# Designing a minibinder for a Sphingobacterium DUF7674 protein

The target, a DUF7674 family protein from Sphingobacterium: MKKLNYVRASYYIAQHFSAIRMEVKQLRRQRNFAGVLQALINHLRELQTLGDLDLISRHLNYLGRIHAKGNAYVQYLMENLFVRSLRSFQRLVSPEAWQELYRKMPKLFIAVYEKQINEQRIQII

The starting minibinder, 66 residues long: MTKAQKMRKIIRETAQEIRNLAAEAKRNGNVEEFILNAKALAKDMKEDLRDVLLSDDDEDDEEEED

The predicted pose of the binder on its target:
């Protein structure tokens, strides 16, 4: 399969996330993939208030597949906007909920997340 | 908006997006990416049109006789 550019990545995201489909399509038409990722971040924050951890986990794993198949631009934005936002998402959920989500999270997301945390520790020195 | 008006809007917006992608392909020579993108947008349009046709939203009270 050819690597996903932001157009096809946004298409698949809109297909999977029906609740934000129209917002994602508008942002795609504007060539605003960063905006698409912000819509995803906002949507996950809404979902956590409902407490459906299985749904959130399925969404994270779907986004992990989009990331893995993405071209350099898609991967860069997903890592630096979406994965980076997981630090603040962690603070919104209970420690128990976070542990369950982290256990099921895509391995590439975990690797990026931990690298980002480690970079911060080094800079503090 | 009537169903026909909604469908014409969907077609017009999709065609414009594909036209914009074609212009990009002319500038960068990346025809294969254009074909893949256009296929995805065509599928997206067909799904939108199906949703309009299947909707129970019959709001087509246009006054054209006056």
């Amino acid at each position: 399969m050819k690597k996903l550019n932001y157009v096809r990545a946004s298409y698949y995201i809109a297909q999977h996330f029906s609740a934000i489909r129209m917002e994602v399509k508008q942002l795609r038409r504007q060539r605003n993939f960063a905006g698409v990722l912000q819509a995803l971040i906002n949507h996950l924050r809404e979902l956590q208030t409902l407490g459906d951890l299985d749904l959130i986990s399925r969404h994270l794993n779907y986004l992990g597949r989009i990331h893995a198949k993405g071209n350099a631009y898609v991967q860069y934005l997903m890592e630096n906007l979406f994965v980076r936002s997981l630090r603040s998402f962690q603070r919104l959920v209970s420690p128990e909920a976070w542990q369950e989500l982290y256990r099921k999270m895509p391995k590439l997301f975990i690797a990026v997340y931990e690298k980002q945390i480690n970079e911060q520790r080094i800079q503090i020195i | 908006m009537t169903k026909a008006q909604k469908m014409r809007k969907i077609i017009r917006e999709t065609a414009q997006e594909i036209r914009n992608l074609a212009a990009e392909a002319k500038r960068n020579g990346n025809v294969e990416e254009f074909i893949l993108n256009a296929k995805a947008l065509a599928k997206d349009m067909k799904e939108d049109l199906r949703d309009v046709l299947l909707s129970d939203d019959d709001e087509d009270d246009e006054e054209e006789e006056d």

The site is mostly helical and rich in positive charge. The target's R8, R21, K25, R28 and R29 lie in helices alongside V7, Y11 and Q15, while K2, N5 and R31 sit in loops. The binder meets this surface with helix 2, helped by helix 1.

All structures and binding effects here are inferred by computation, not observed in experiments. Each variant applies a few swaps to the template, the best binder so far. Swapped residues always belong to the binder, and their contact partners to the target.

## The middle of helix 2 and its surroundings

The first variant combines E33L, L36Y, N37R and L41R on helix 2. E33 grazes the target's K3, N5 and R8, L36 rests against K2 and R8, N37 hydrogen-bonds to N5 and touches V7, and L41 contacts V7 and R28. Per the model, these swaps probably impair recognition severely, and no reliable pose emerges. Adding arginines opposite a positive surface plausibly causes repulsion.

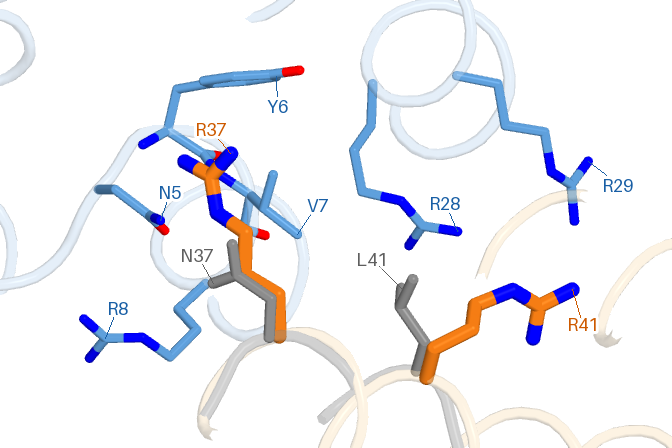
L41R and N37R overlaid on the template's pose near the target's N5, V7, R8, R28 and R29, with old side chains gray, new ones orange and target residues blue. In every panel, a dashed line is a polar contact in that particular model; some don't hold up in repeat predictions, and the text doesn't count them.

Next come E13Q and N20V on helix 1, with E33Q and L36P on helix 2. E13 forms a salt bridge with the target's R29, N20 brushes R31, and E33 and L36 face the R8 region. In predicted binding, this is a big step backward, with no convincing placement. The variant sheds negative charge, and proline may disrupt helix 2.

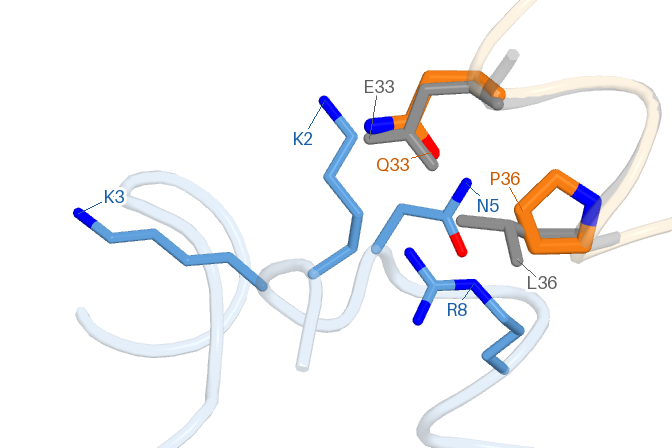
E33Q and L36P overlaid on the template's pose beside the target's K2, K3, N5 and R8.

L41E replaces the leucine lying against the target's V7 and R28, while D56P changes a loop residue with no lasting contact. The modelled grip is tighter than before, and this variant becomes the template.

E41 forms salt bridges with R28 and R29, and both hydrogen-bonds to and leans on Y11. The binder's E13 and E17 give up their bridges to that arginine pair, with E17 turning to R31. Since P56 stays clear of the target, an acid well placed among arginines is the likelier explanation, though the swaps are not tested separately.

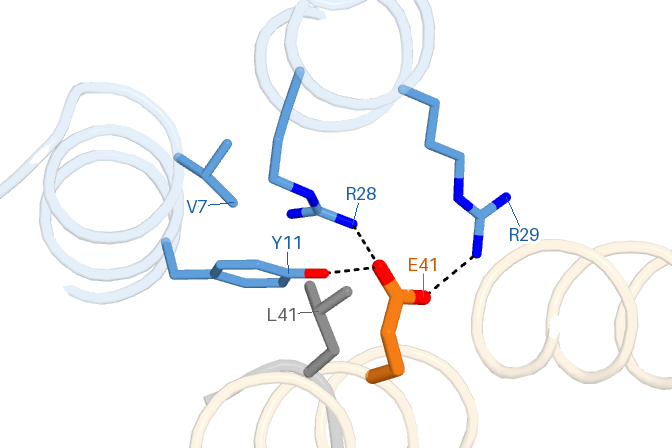
L41E among the target's V7, Y11, R28 and R29.

## Along helix 2 and across to helix 1

L36W, K43A, D48L and D51S run along helix 2. L36 touches the target's R8, K43 skims Q15, D48 pairs with R21 and K25 while contacting M22, and D51 pairs with R21. The model suggests that recognition suffers badly, and it finds no dependable pose. Stripping acidic partners from R21 and K25 is a plausible cause.

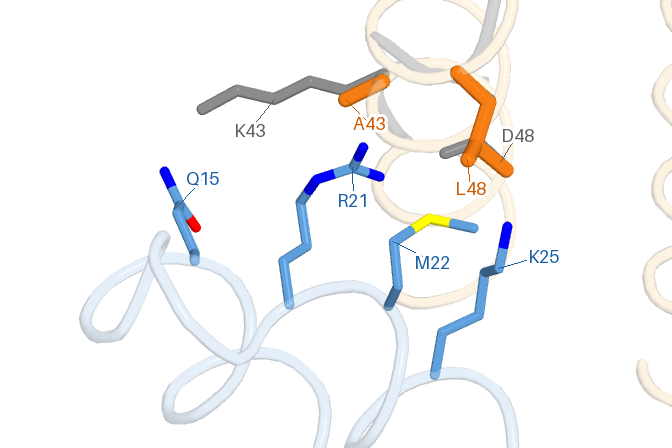
D48L and K43A overlaid on the template's pose near the target's Q15, R21, M22 and K25.

Another variant brings together E17Q, N30Y, E41F and K43Q. E17 lies against the target's R29 and pairs with R31, E41 engages Y11, R28 and R29, and loop residue N30 and K43 only graze K2 and Q15, respectively. Predicted binding falls far behind the template's, with no trustworthy pose. Neither glutamine nor phenylalanine can supply the charge that the glutamates offered those arginines.

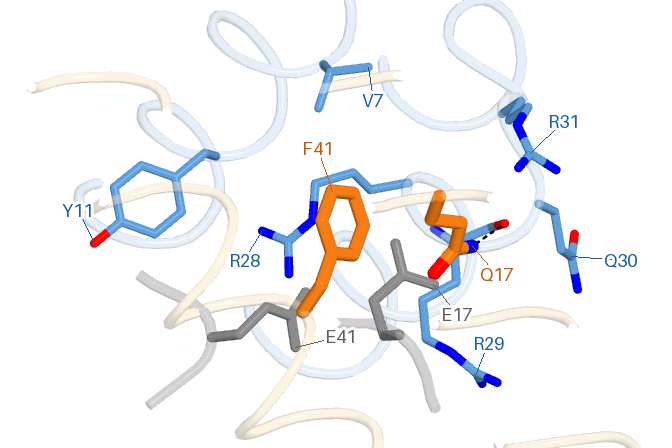
E41F and E17Q with the target's V7, Y11, R28, R29 and R31.

## The contacts with the target's R31 and R8

E24D shortens the helix 1 acid paired with the target's R31, and L36K replaces the leucine against R8. The computed grip is much looser. D24 keeps its salt bridge, but K36 hardly reaches R8. That points toward the lysine, which trades a nonpolar contact for a positive charge beside an arginine.

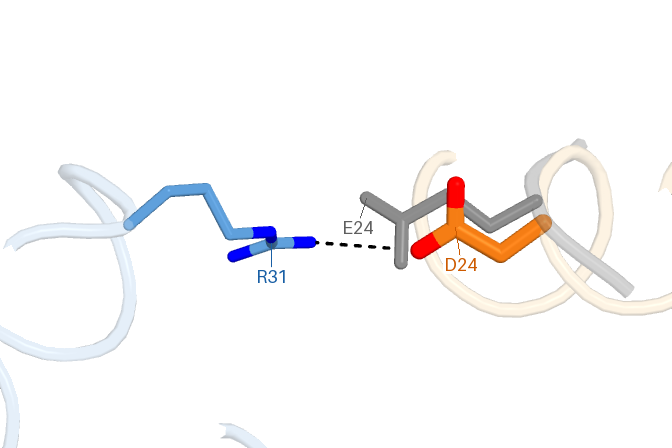
E24D beside the target's R31.

L21I alters a helix 1 residue that brushes the target's Y11 and R31, while L36E puts an acid at the R8 contact. Per the model, recognition is probably much poorer, and the pose is unresolved. Opposite charge alone is apparently not enough here. Leucine may suit the nonpolar stem of R8 better, or the branched I21 may disturb its helix.

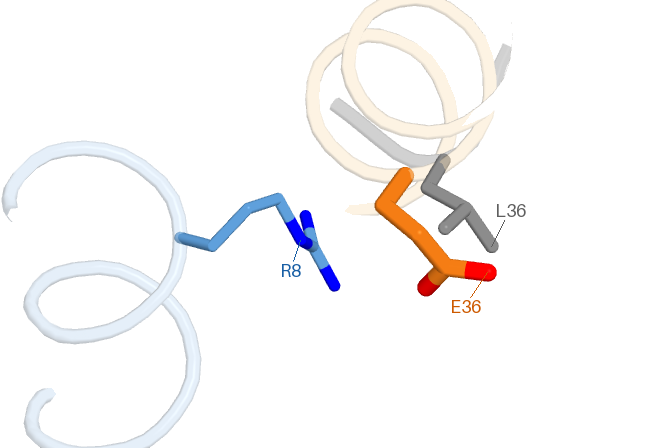
L36E overlaid on the template's pose next to the target's R8.

E24Y changes the partner of the target's R31, and K43M changes the lysine skimming Q15. For predicted binding, this is a major setback, without a credible pose. Tyrosine cannot form the salt bridge, which may matter more than the change at the lightly engaged position 43.

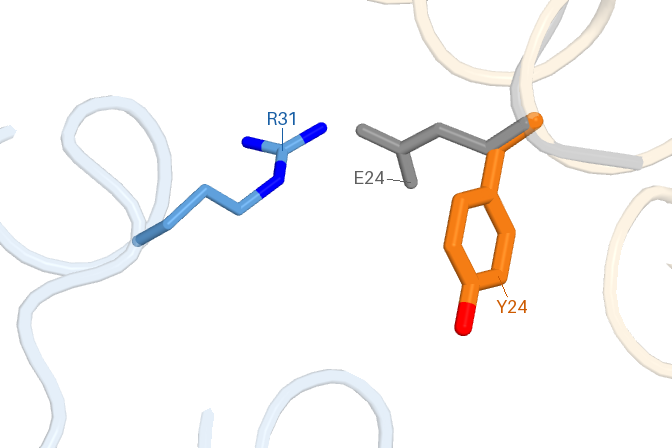
E24Y overlaid on the template's pose next to the target's R31.

## Around the target's Y11

E41S and K43Q replace the glutamate serving the target's Y11, R28 and R29 and the lysine near Q15. The expected grip is far weaker, and no pose can be trusted. Serine is polar, but it probably lacks the reach and charge this spot calls for.

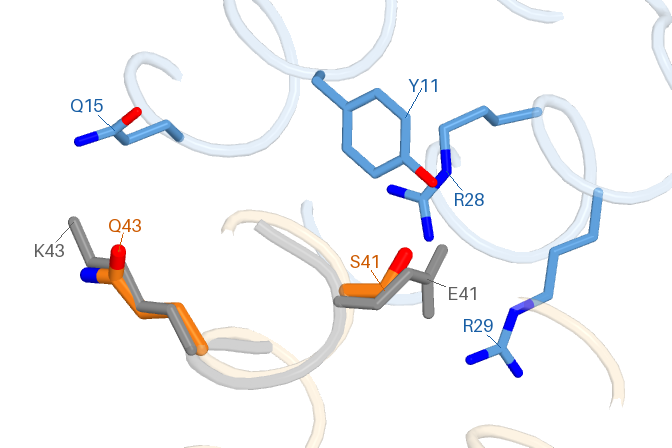
E41S and K43Q overlaid on the template's pose near the target's Y11, Q15, R28 and R29.

N37K changes an asparagine that now hydrogen-bonds to the target's R8 and touches Y11, while E41D shortens the acid facing R28 and R29. The model indicates a steep loss of recognition and gives no firm placement. K37 may repel R8, or D41 may fall short of its partners.

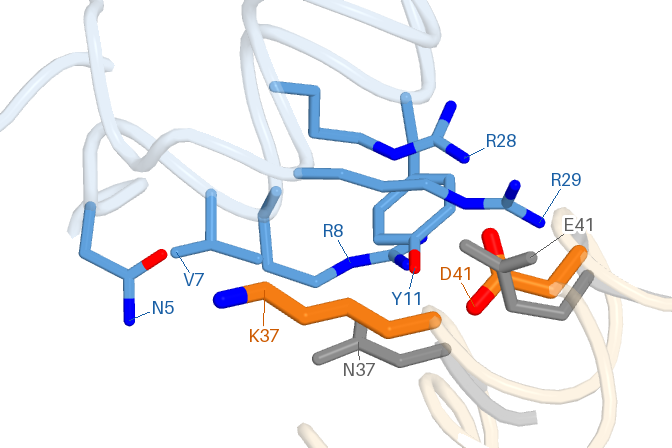
E41D and N37K overlaid on the template's pose near the target's N5, V7, R8, Y11, R28 and R29.

The next swaps are N28S, V31I, E33D and D44E. N28 and V31 have no regular partners, E33 hydrogen-bonds to the target's N5 and touches R8, and D44 pairs with R21 and K25. In predicted binding, this is an improvement, and all four swaps enter the template.

D33 keeps the N5 hydrogen bond and adds a salt bridge to K2. The longer E44 lies against Y11 and pairs with R28. S28 and I31 remain off the interface, so the gain may come from fitting the acids' lengths to their partners.

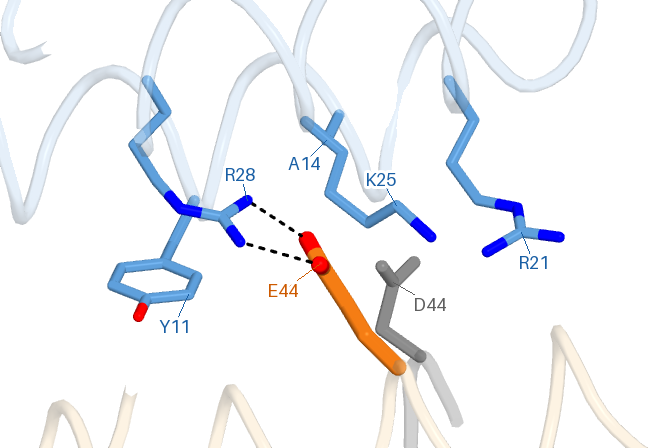
D44E among the target's Y11, A14, R21, K25 and R28.

L21Y and A40Y put aromatic rings where L21 grazes the target's Y11 and R31 and A40 sits against Y11. The modelled grip is much looser. Y21 does reach V7 and R31, and Y40 contacts R8, Y11 and Y12, hydrogen-bonding to the last. However, the binder's D33 loses its bond to N5, and N37 shifts from R8 and Y11 to N5 and V7. The bulk may push the binder out of a better fit.

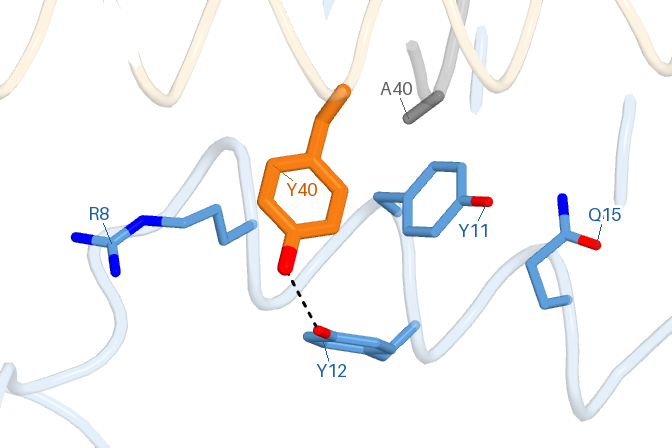
A40Y with the target's R8, Y11, Y12 and Q15.

E17Q neutralizes the acid touching the target's R29 and paired with R31, while L36W enlarges the residue against R8. Per the model, this probably harms recognition greatly. W36 spreads across R8, Y11 and Y12, but Q17 retains only its R29 contact. The binder's D33 and N37 lose their hydrogen bonds, although D33 picks up a bridge to R8. The broader contact apparently cannot offset these losses.

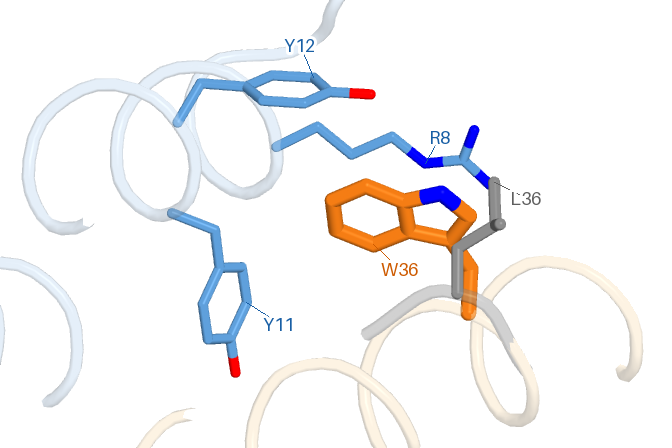
L36W against the target's R8, Y11 and Y12.

## From the target's R8 to R21

One variant carries N20R, N37G, E41P and E47Q. N20 brushes the target's R31, N37 engages R8 and Y11, E41 holds Y11, R28 and R29, and E47 pairs with R21. Predicted binding takes a large step backward.

G37 has no stable partner, P41 keeps only a Y11 contact, and Q47 rests on R21. R20 brings positive charge close to R31, which loses its bridges to the binder's E17 and E24. Lost charge pairing probably contributes, and glycine and proline also tend to destabilize helices.

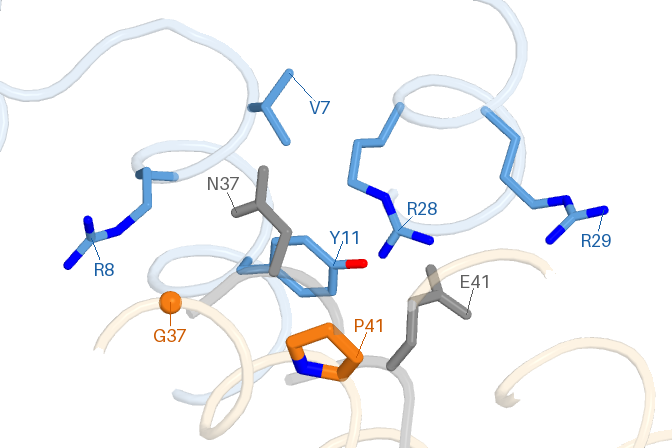
E41P and N37G near the target's V7, R8, Y11, R28 and R29.

N37D is then paired with E47Q, again changing the asparagine at the target's R8 and Y11 and the glutamate at R21. The computed grip is tighter, making this the new template.

D37 forms a salt bridge with R8, hydrogen-bonds to N5 and touches V7. Q47 hydrogen-bonds to Q15 and lies along R21. The binder's D33 trades its N5 bond for a bridge to R8, while E41 leaves Y11 and K43 meets it. Extra negative charge around R8 is a likely benefit, and R21 still has other acidic partners.

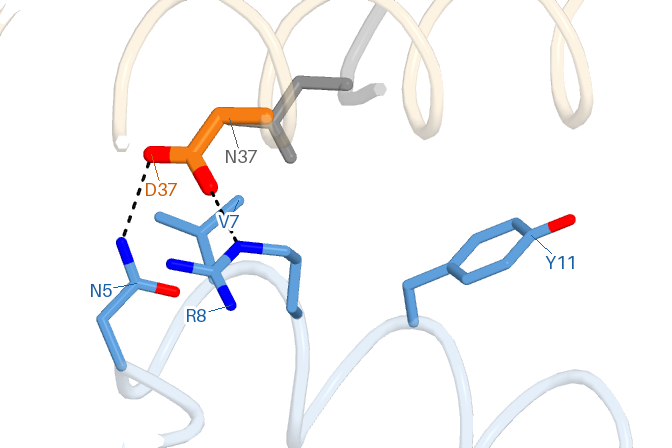
N37D with the target's N5, V7, R8 and Y11.

L36M changes the leucine now against the target's K2 and R8. E44Q alters a glutamate that, in this template, touches Y11 and K25 and pairs with R21 and R28. The model expects far poorer recognition and settles on no clear pose. Glutamine preserves size but not charge, suggesting that those salt bridges matter, although methionine may share the blame.

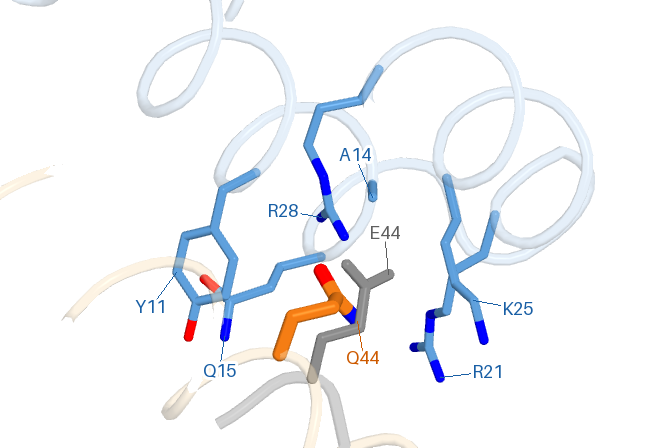
E44Q among the target's Y11, A14, Q15, R21, K25 and R28.

## Facing the target's R21 to R31

E24Y and E41F put rings in place of the acids paired with the target's R31 and with R28 and R29. In predicted binding, the variant is far behind the template and has no reliable pose. Aromatic rings can stack on arginine, but here they seem a poor substitute for opposite charge.

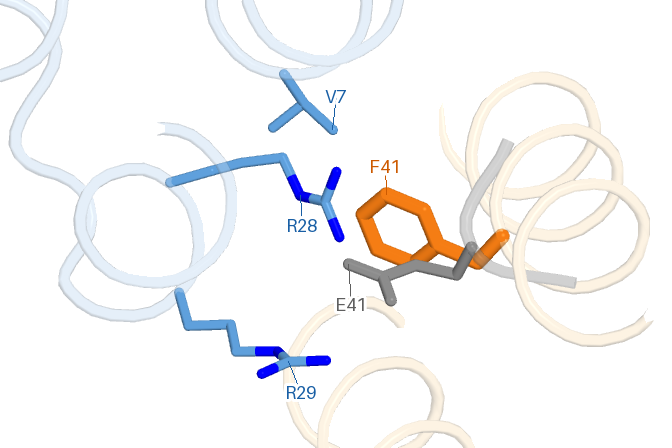
E41F near the target's V7, R28 and R29.

T14G removes a helix 1 side chain at a hydrogen bond to the target's R29, and D48E lengthens the acid paired with R21 and K25. The modelled grip is looser than before. G14 scarcely meets R29, and E48 keeps only K25. R21 also loses its contacts with the binder's E44, Q47 and D51, so the longer acid may unsettle that cluster.

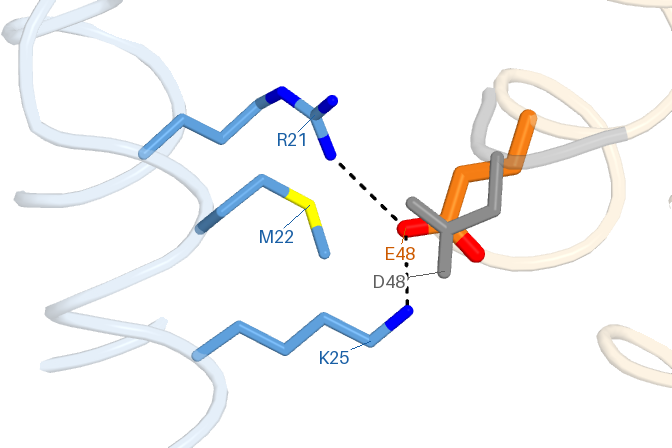
D48E beside the target's R21, M22 and K25.

## What this target wants

The best design overall is the template produced by N37D and E47Q: MTKAQKMRKIIRETAQEIRNLAAEAKRSGNIEDFILDAKAEAKEMKQDLRDVLLSPDDEDDEEEED

It also carries N28S, V31I, E33D, L41E, D44E and D56P. Its predicted binding is far better than the starting design's, and its interface is modelled with confidence.

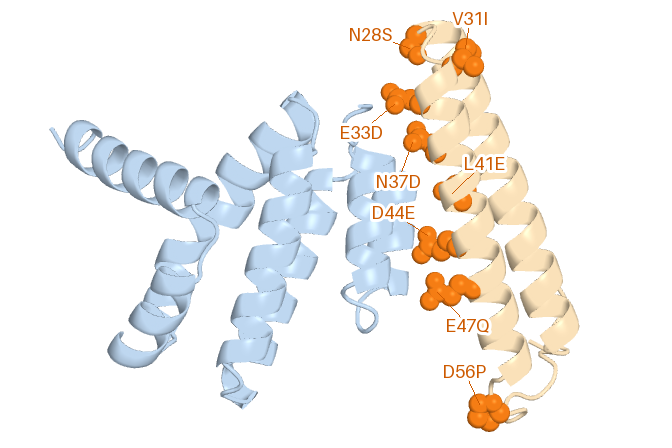
The final complex, with the target pale blue, the binder pale orange and side chains that differ from the start as orange spheres.

The predictions favor a stripe of acids along helix 2, each of suitable length. Aspartates at binder positions 33 and 37 serve the target's R8, with D33 also reaching K2. Glutamate at 41 meets R28 and R29, glutamate at 44 spans R21 and R28, and D48 and D51 complete the cluster around R21 and K25. On helix 1, E17 and E24 hold R31, while T14 hydrogen-bonds to R29.

Between the charges, the model prefers leucine at 36 against the target's K2 and R8, a small alanine at 40 against Y11, and glutamine at 47 beside Q15 and R21. Because swaps always come in groups, these individual preferences remain inferences. The predictions argue against adding positive charge near the target's arginines, neutralizing the central acids, crowding the interface with aromatic rings, or putting glycine or proline in the binding helices.